# Mutating a helical minibinder against a Bacillota phage protein

The target was a phage protein from Bacillota, or possibly one domain of it. Its binding site was a largely helical, hydrophobic surface with scattered charged residues.

Target sequence: MELTLNIYDHAVITKVYKAETYEIKFGTIEDLLEVLDIEKMNDEMELAKMVLQILPKVKPFLKDVFPGLTDEELRNTRIKEMVQVFIELFKYSVDEIKSIGTGEKN

Starting 74-residue minibinder: LSPRARIAIPLATFIALAARALLIILAEQIREKAEKAGEEEREEVREDIREYRRMERELSDTPREFVRVVRALQ

This is the structural model for those sequences.
């Protein structure tokens, strides 16, 4: 997996972050377990509640994925491109979970 | 559940939710742009809507697959 995040000044890309892997702190995972319910992901109202609960954790997570990323640089990203970054992360994470279950590791 | 799955499942759930939050923000950004659009901006707005719908489909189909995969592990 290779993720790319572009930093802009107006219409010009001034910096590009790339990431192939990431590590998440154990305490963050514990906090997520308390508020996340995978069975509720298809319920729009419950999804909205969970979104509000995880929103403060999005910025710290991005700084773990892209070391050196600053708050000022985050203000200079494009939302459409950020959505794509998270879609790619999600696809990769589902594939990793599938590999645990399918025995591809044999 | 294996130790990898105990970490990977909550992380994947968080990533999906973060993507949904960003998609909501993107939808509002597109809606505001569409309200202000003149003739010159209309094609750009149509392209934005098409891309938004592609992302929406990915975030609808993939979570359904994700839930199915998680249930199979249990």
């Amino acid at each position: 997996m290779e993720l790319t995040l572009n930093i802009y000044d107006h219409a010009v890309i001034t910096k590009v972050y790339k990431a192939e892997t990431y590590e998440i702190k154990f305490g963050t995972i514990e906090d997520l377990l308390e508020v996340l319910d995978i069975e509720k992901m298809n319920d729009e109202m419950e999804l909205a509640k969970m979104v509000l609960q995880i929103l403060p954790k999005v910025k710290p997570f991005l700084k773990d994925v892209f070391p050196g990323l600053t708050d000022e640089e985050l203000r200079n990203t494009r939302i459409k491109e950020m959505v794509q970054v998270f879609i790619e992360l999600f696809k990769y994470s589902v594939d990793e979970i599938k590999s645990i279950g399918t025995g591809e590791k044999n | 559940l294996s130790p990898r799955a105990r970490i990977a499942i909550p992380l994947a759930t968080f990533i999906a939710l973060a993507a949904r939050a960003l998609l909501i923000i993107l939808a509002e950004q597109i809606r505001e742009k569409a309200e202000k659009a003149g003739e010159e901006e209309r094609e750009e707005v149509r392209e934005d809507i098409r891309e938004y719908r592609r992302m929406e489909r990915e975030l609808s189909d993939t979570p359904r697959e994700f839930v199915r995969v998680v249930r199979a592990l249990q």

The binder's first helix lay against target residues including L32, I54, F61 and F86, while its second ran past target K80, I87, F90 and K98. All structures and binding effects described here were computed, and none was measured.

## Hydrophobic contacts along both helices

The first variant was A5L, at a binder alanine that only grazed target I100. It was expected to be a stronger binder and became the running best. Leucine rested against target I97 and I100, probably covering surface that alanine was too short to reach.

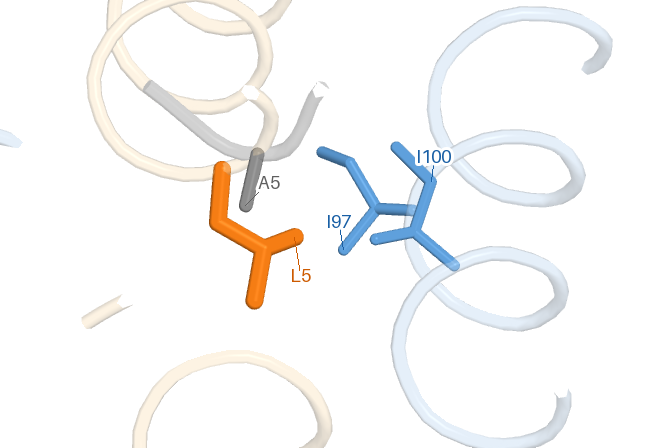
A5L beside target I97 and I100, with the old side chain in gray, the new one in orange and target residues in blue. In every panel, a dashed line is a polar contact in that particular model; a bond that most other predictions lack is treated as absent in the text.

L11I changed a leucine that touched target I24, I29 and F61. The variant was level by the score and was not kept. Isoleucine held target I24 and I29 but lost F61, apparently a dispensable contact.

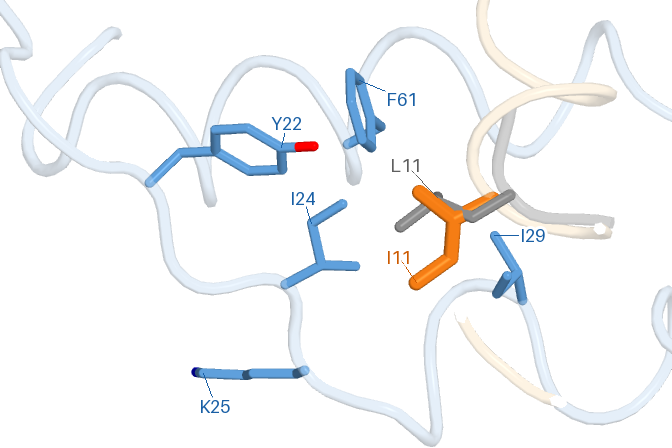
L11I with target I24, I29 and F61.

L11I was then paired with P63F, at a second-helix proline touching target F90. The pair was superior by the score, and both mutations were carried forward. Binder F63 reached target I38 and M41 as well as F90. Since L11I alone had been neutral, P63F probably supplied the gain, through broader packing or removal of a helix-straining proline.

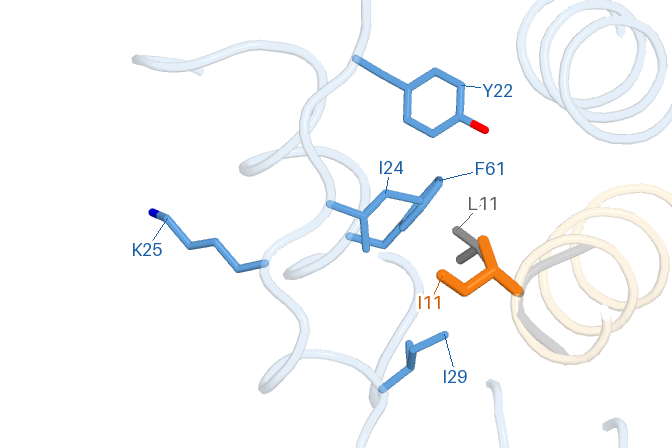
L11I, as paired with P63F, near target I24, I29 and F61.

F14L and R71E altered a ring lodged among target I29, L32, I54, K57, V58 and F61, and an arginine salt-bridged to target E39. This variant was expected to be a much weaker binder. Leucine retained only target L32, I54 and F61, and the salt bridge vanished. An underfilled pocket, the charge reversal or both could have been responsible.

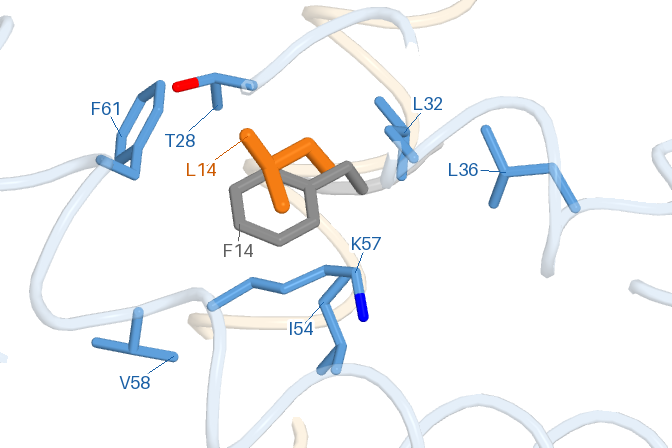
F14L among target L32, I54, K57, V58 and F61.

## Around the hydrophobic center

P10N, L23F, I25K and E51Q changed residues that met target L33, V83, I79 and K80, respectively. Predicted binding was about the same, so the running best stood. Each position kept its partner, binder F23 added target I87, and a hydrogen bond replaced the salt bridge to target K80. These positions seemed tolerant, although opposing effects could have cancelled.

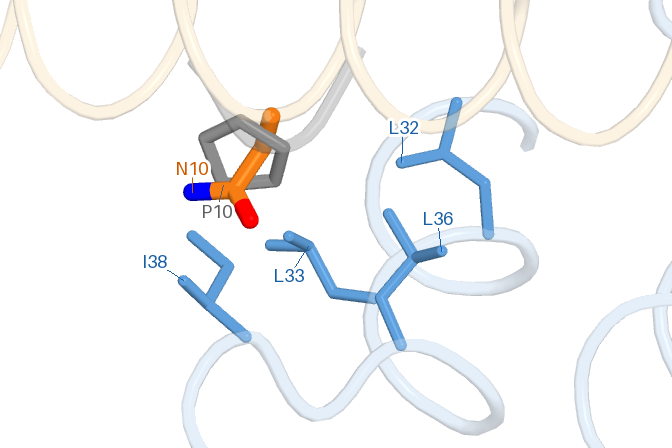
P10N near target L32, L33 and L36.

S2L, P10I, L17F and E65R came together. Binder S2 had grazed target I100, P10 had touched target L33, L17 had met target M41, M50 and I54, and E65 had paired with target K98. The variant tied by the score and was set aside. Binder F17 added target L36, while R65 formed a salt bridge with target D95, perhaps an even trade for the old one.

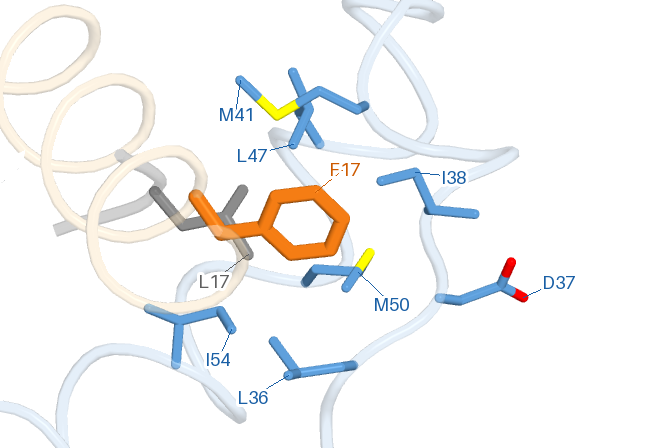
L17F with target L36, M41, M50 and I54.

L5F and F66Y replaced a leucine on target I97 and I100 and a phenylalanine on target I38, F90, V94 and I97. The result was inferior by the score. Both positions kept their partners and binder F5 added target G101, so these contacts did not explain the decline. Placing a tyrosine hydroxyl in a nonpolar patch was one possible cost.

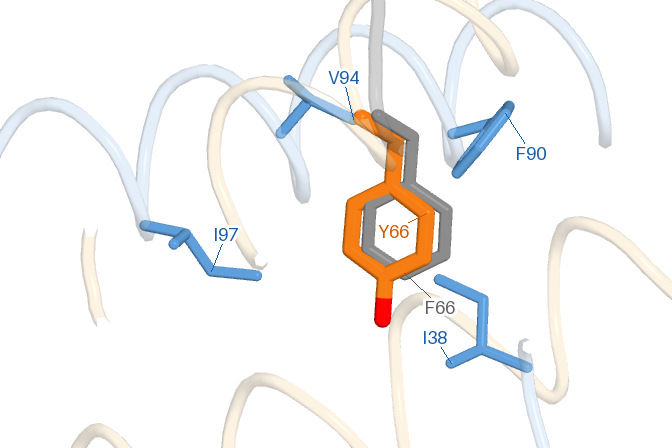
F66Y against target I38, F90, V94 and I97.

E51Y and R54Y changed residues that made a salt bridge to target K80 and a hydrogen bond to target Q84. Expected binding hardly moved, and neither was kept. Binder Y51 hydrogen-bonded to the backbone of target K80, while Y54 found no lasting partner. The original polar links appeared replaceable.

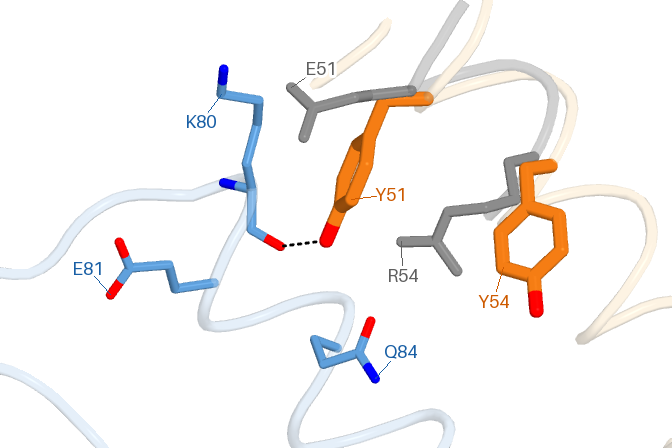
E51Y and R54Y near target K80, E81 and Q84.

P10M replaced the proline resting on target L33. It was comparable by the score, leaving the running best unchanged. Methionine spread across target L32, L33 and L36, but nearby binder I7, A8 and I11 lost contacts, possibly offsetting the added packing.

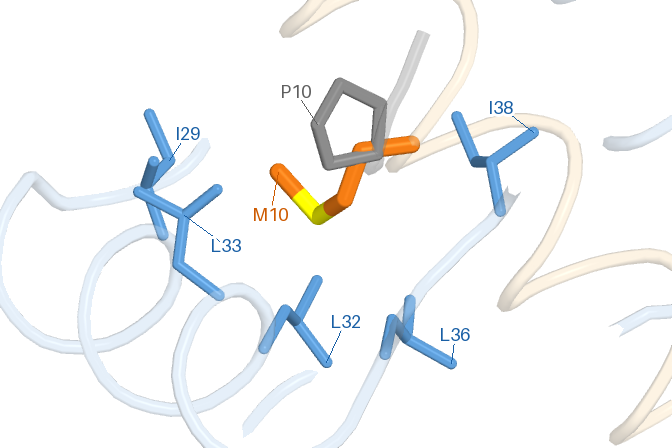
P10M beside target L32, L33 and L36.

## The first helix's inner face and its neighbors

F14A, A16V, L26I and E51L altered the ring in the target's L32/I54/F61 pocket, an alanine on target F90, a leucine on target I79 and K80, and the glutamate paired with that lysine. The variant was expected to be a weaker binder. Binder A14 reached only target L32, and L51 could not form the salt bridge. The emptied pocket was a plausible cause, though it was not tested separately.

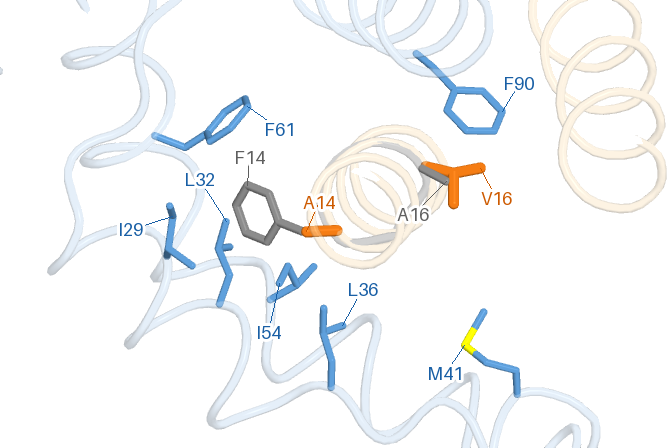
F14A and A16V with target L32, I54, F61 and F90.

A12E and R54E replaced an alanine lightly touching target F90, S93 and I97 and the arginine bonded to target Q84. This pair proved inferior by the score. Binder E12 pressed against target S93 and I97, and E54 had no stable contact. Because losing the Q84 bond had been tolerated earlier, a charge in the hydrophobic surroundings of position 12 seemed the likelier problem.

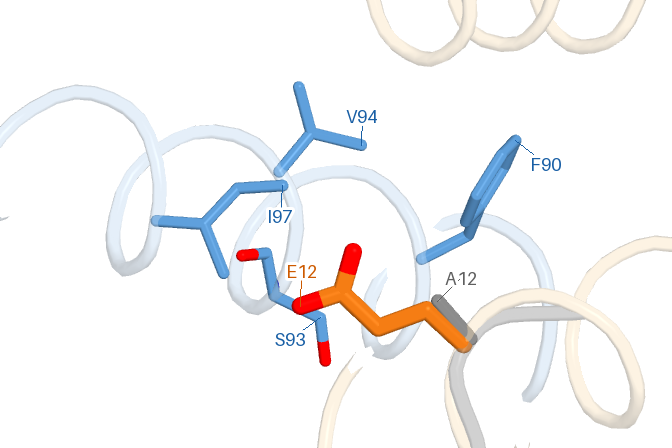
A12E near target F90, S93 and I97.

Next came I7R, A18V, L26K and F66L. Binder I7 had touched target F26, A18 target F86, L26 target I79 and K80, and F66 the patch around target F90 and V94. The combination was expected to be a stronger binder and became the running best. Binder R7 formed a salt bridge with target E30 and leaned on L33, while binder V18 added target V58. Binder K26 and L66 gave up target K80 and I97, respectively. The new charge pair and valine's extra bulk may have helped, but neither was isolated.

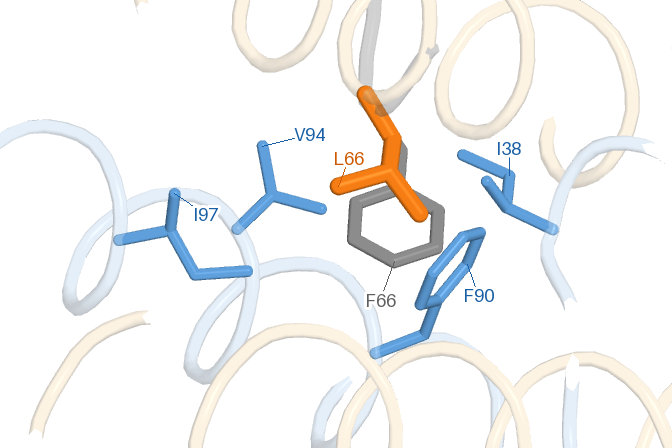
F66L with target I38, F90, V94 and I97.

I9L, L17F, M55Q and L66I followed. Binder I9 had met target I97, L17 the patch around target M50, M55 target K80, V83 and I87, and L66 target I38, F90 and V94. By the score, the variant was inferior. Binder F17 added target V51, but Q55 made only glancing contact, L9 and I66 shifted partners, and R7 lost its salt bridge. Poorer packing along the second helix may have contributed.

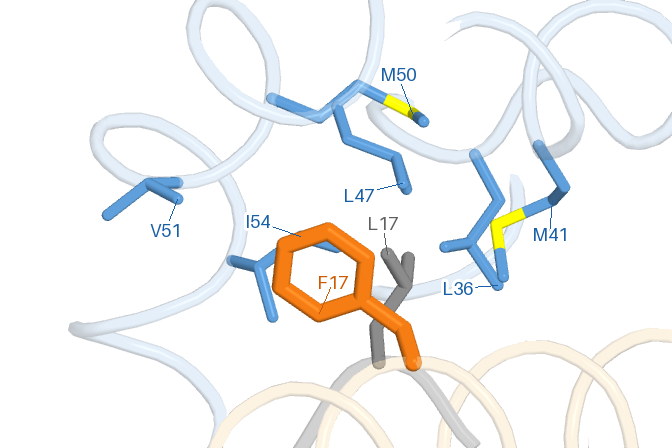
L17F among target M41, L47, M50, V51 and I54.

F14Y, R54T, E58D and V70L changed the pocket phenylalanine, an arginine now only brushing target Q84, a glutamate paired with target K91, and a valine grazing target I38. This variant was expected to be a far weaker binder. Binder Y14 hydrogen-bonded to the backbone of target K57 and V58 but lost I29. Binder D58 kept its salt bridge, whereas R7 did not. The pocket may have accommodated a hydroxyl poorly despite the new bonds, although the other mutations could have shared the blame.

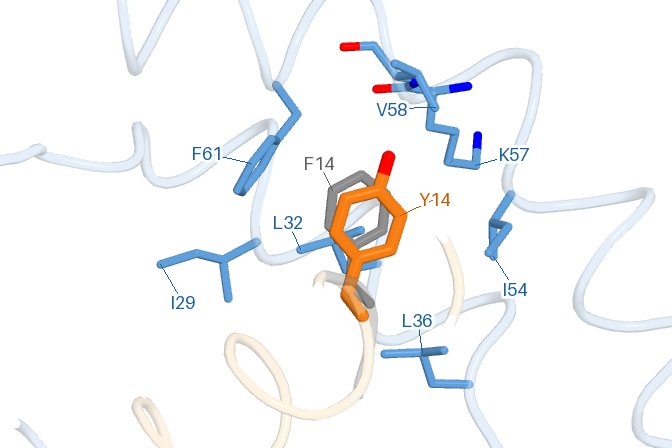
F14Y among target I29, L32, I54, K57, V58 and F61.

## The target surfaces near F90 and V51

T62I replaced a threonine lying against target F90 and K91. It was equivalent by the score and was not adopted. Isoleucine touched the same residues, suggesting that a more hydrophobic side chain had little more to cover.

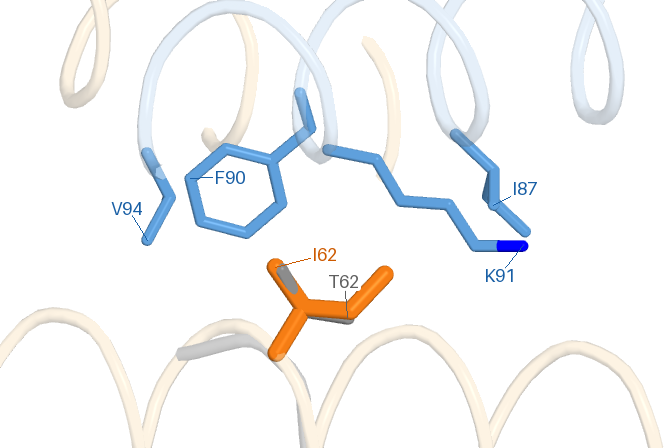
T62I beside target F90 and K91.

A21H enlarged an alanine that scarcely reached target V51. Predicted binding stayed similar, and the running best was retained. Histidine met target L55, while binder T13 and A16 lost target M41, possibly cancelling any benefit.

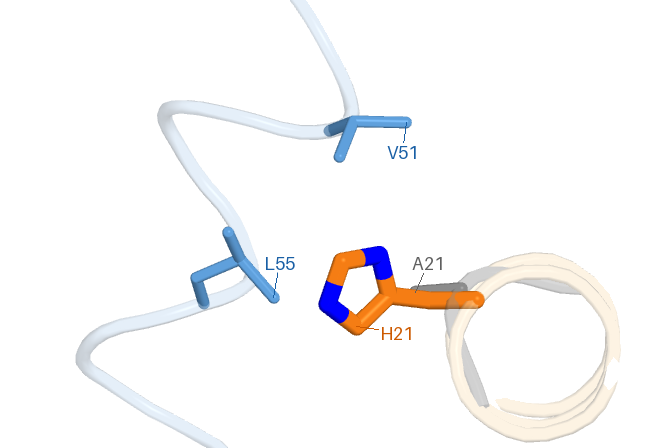
A21H near target V51 and L55.

L66F restored the original ring where leucine touched target I38, F90 and V94. The variant was expected to bind about equally well, so leucine stayed. Phenylalanine regained target I97 without evident benefit, suggesting that the earlier gain had come from among I7R, A18V and L26K rather than from F66L.

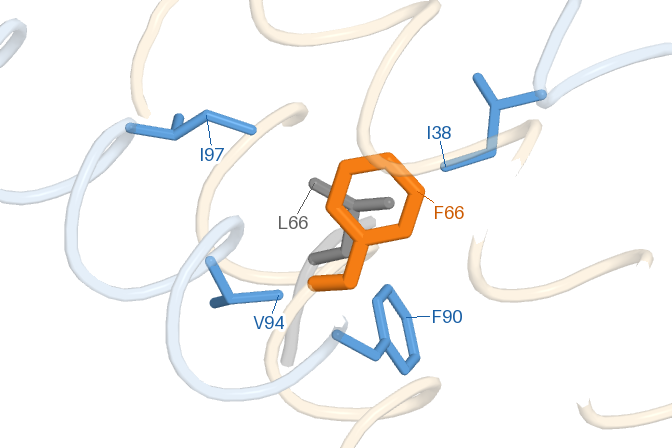
L66F against target I38, F90, V94 and I97.

## The whole interface

The overall best design carried A5L, I7R, L11I, A18V, L26K, P63F and F66L. It was expected to be a much stronger binder than the starting design, and its interface was modelled with confidence.

Final sequence: LSPRLRRAIPIATFIALVARALLIIKAEQIREKAEKAGEEEREEVREDIREYRRMERELSDTFRELVRVVRALQ

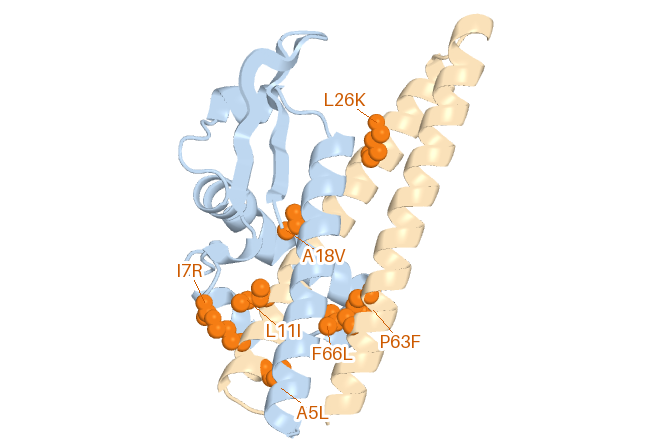
The final complex, with the target in pale blue, the binder in pale orange and side chains that differ from the start as orange spheres.

The predictions favored a broad hydrophobic face spanning both binder helices. The clearest support was for leucine at binder position 5, against target I97 and I100, and phenylalanine at 63, against target I38, M41 and F90. Phenylalanine also appeared preferred at 14, since every variant replacing it fared worse, though always with other mutations present. Binder I15, L17, V18 and M55 extended the nonpolar face, and position 66 accepted leucine or phenylalanine.

Around that face, the favored design paired binder R7, E51, E58 and E65 with target E30, K80, K91 and K98, respectively, although the pairs at 51 and 65 seemed replaceable. Larger side chains at 10, 21 and 62 brought no predicted gain. With the caution due to combined mutations, the predictions argued against shrinking F14, adding a hydroxyl at 14 or 66, placing a negative charge at 12, or making 55 polar.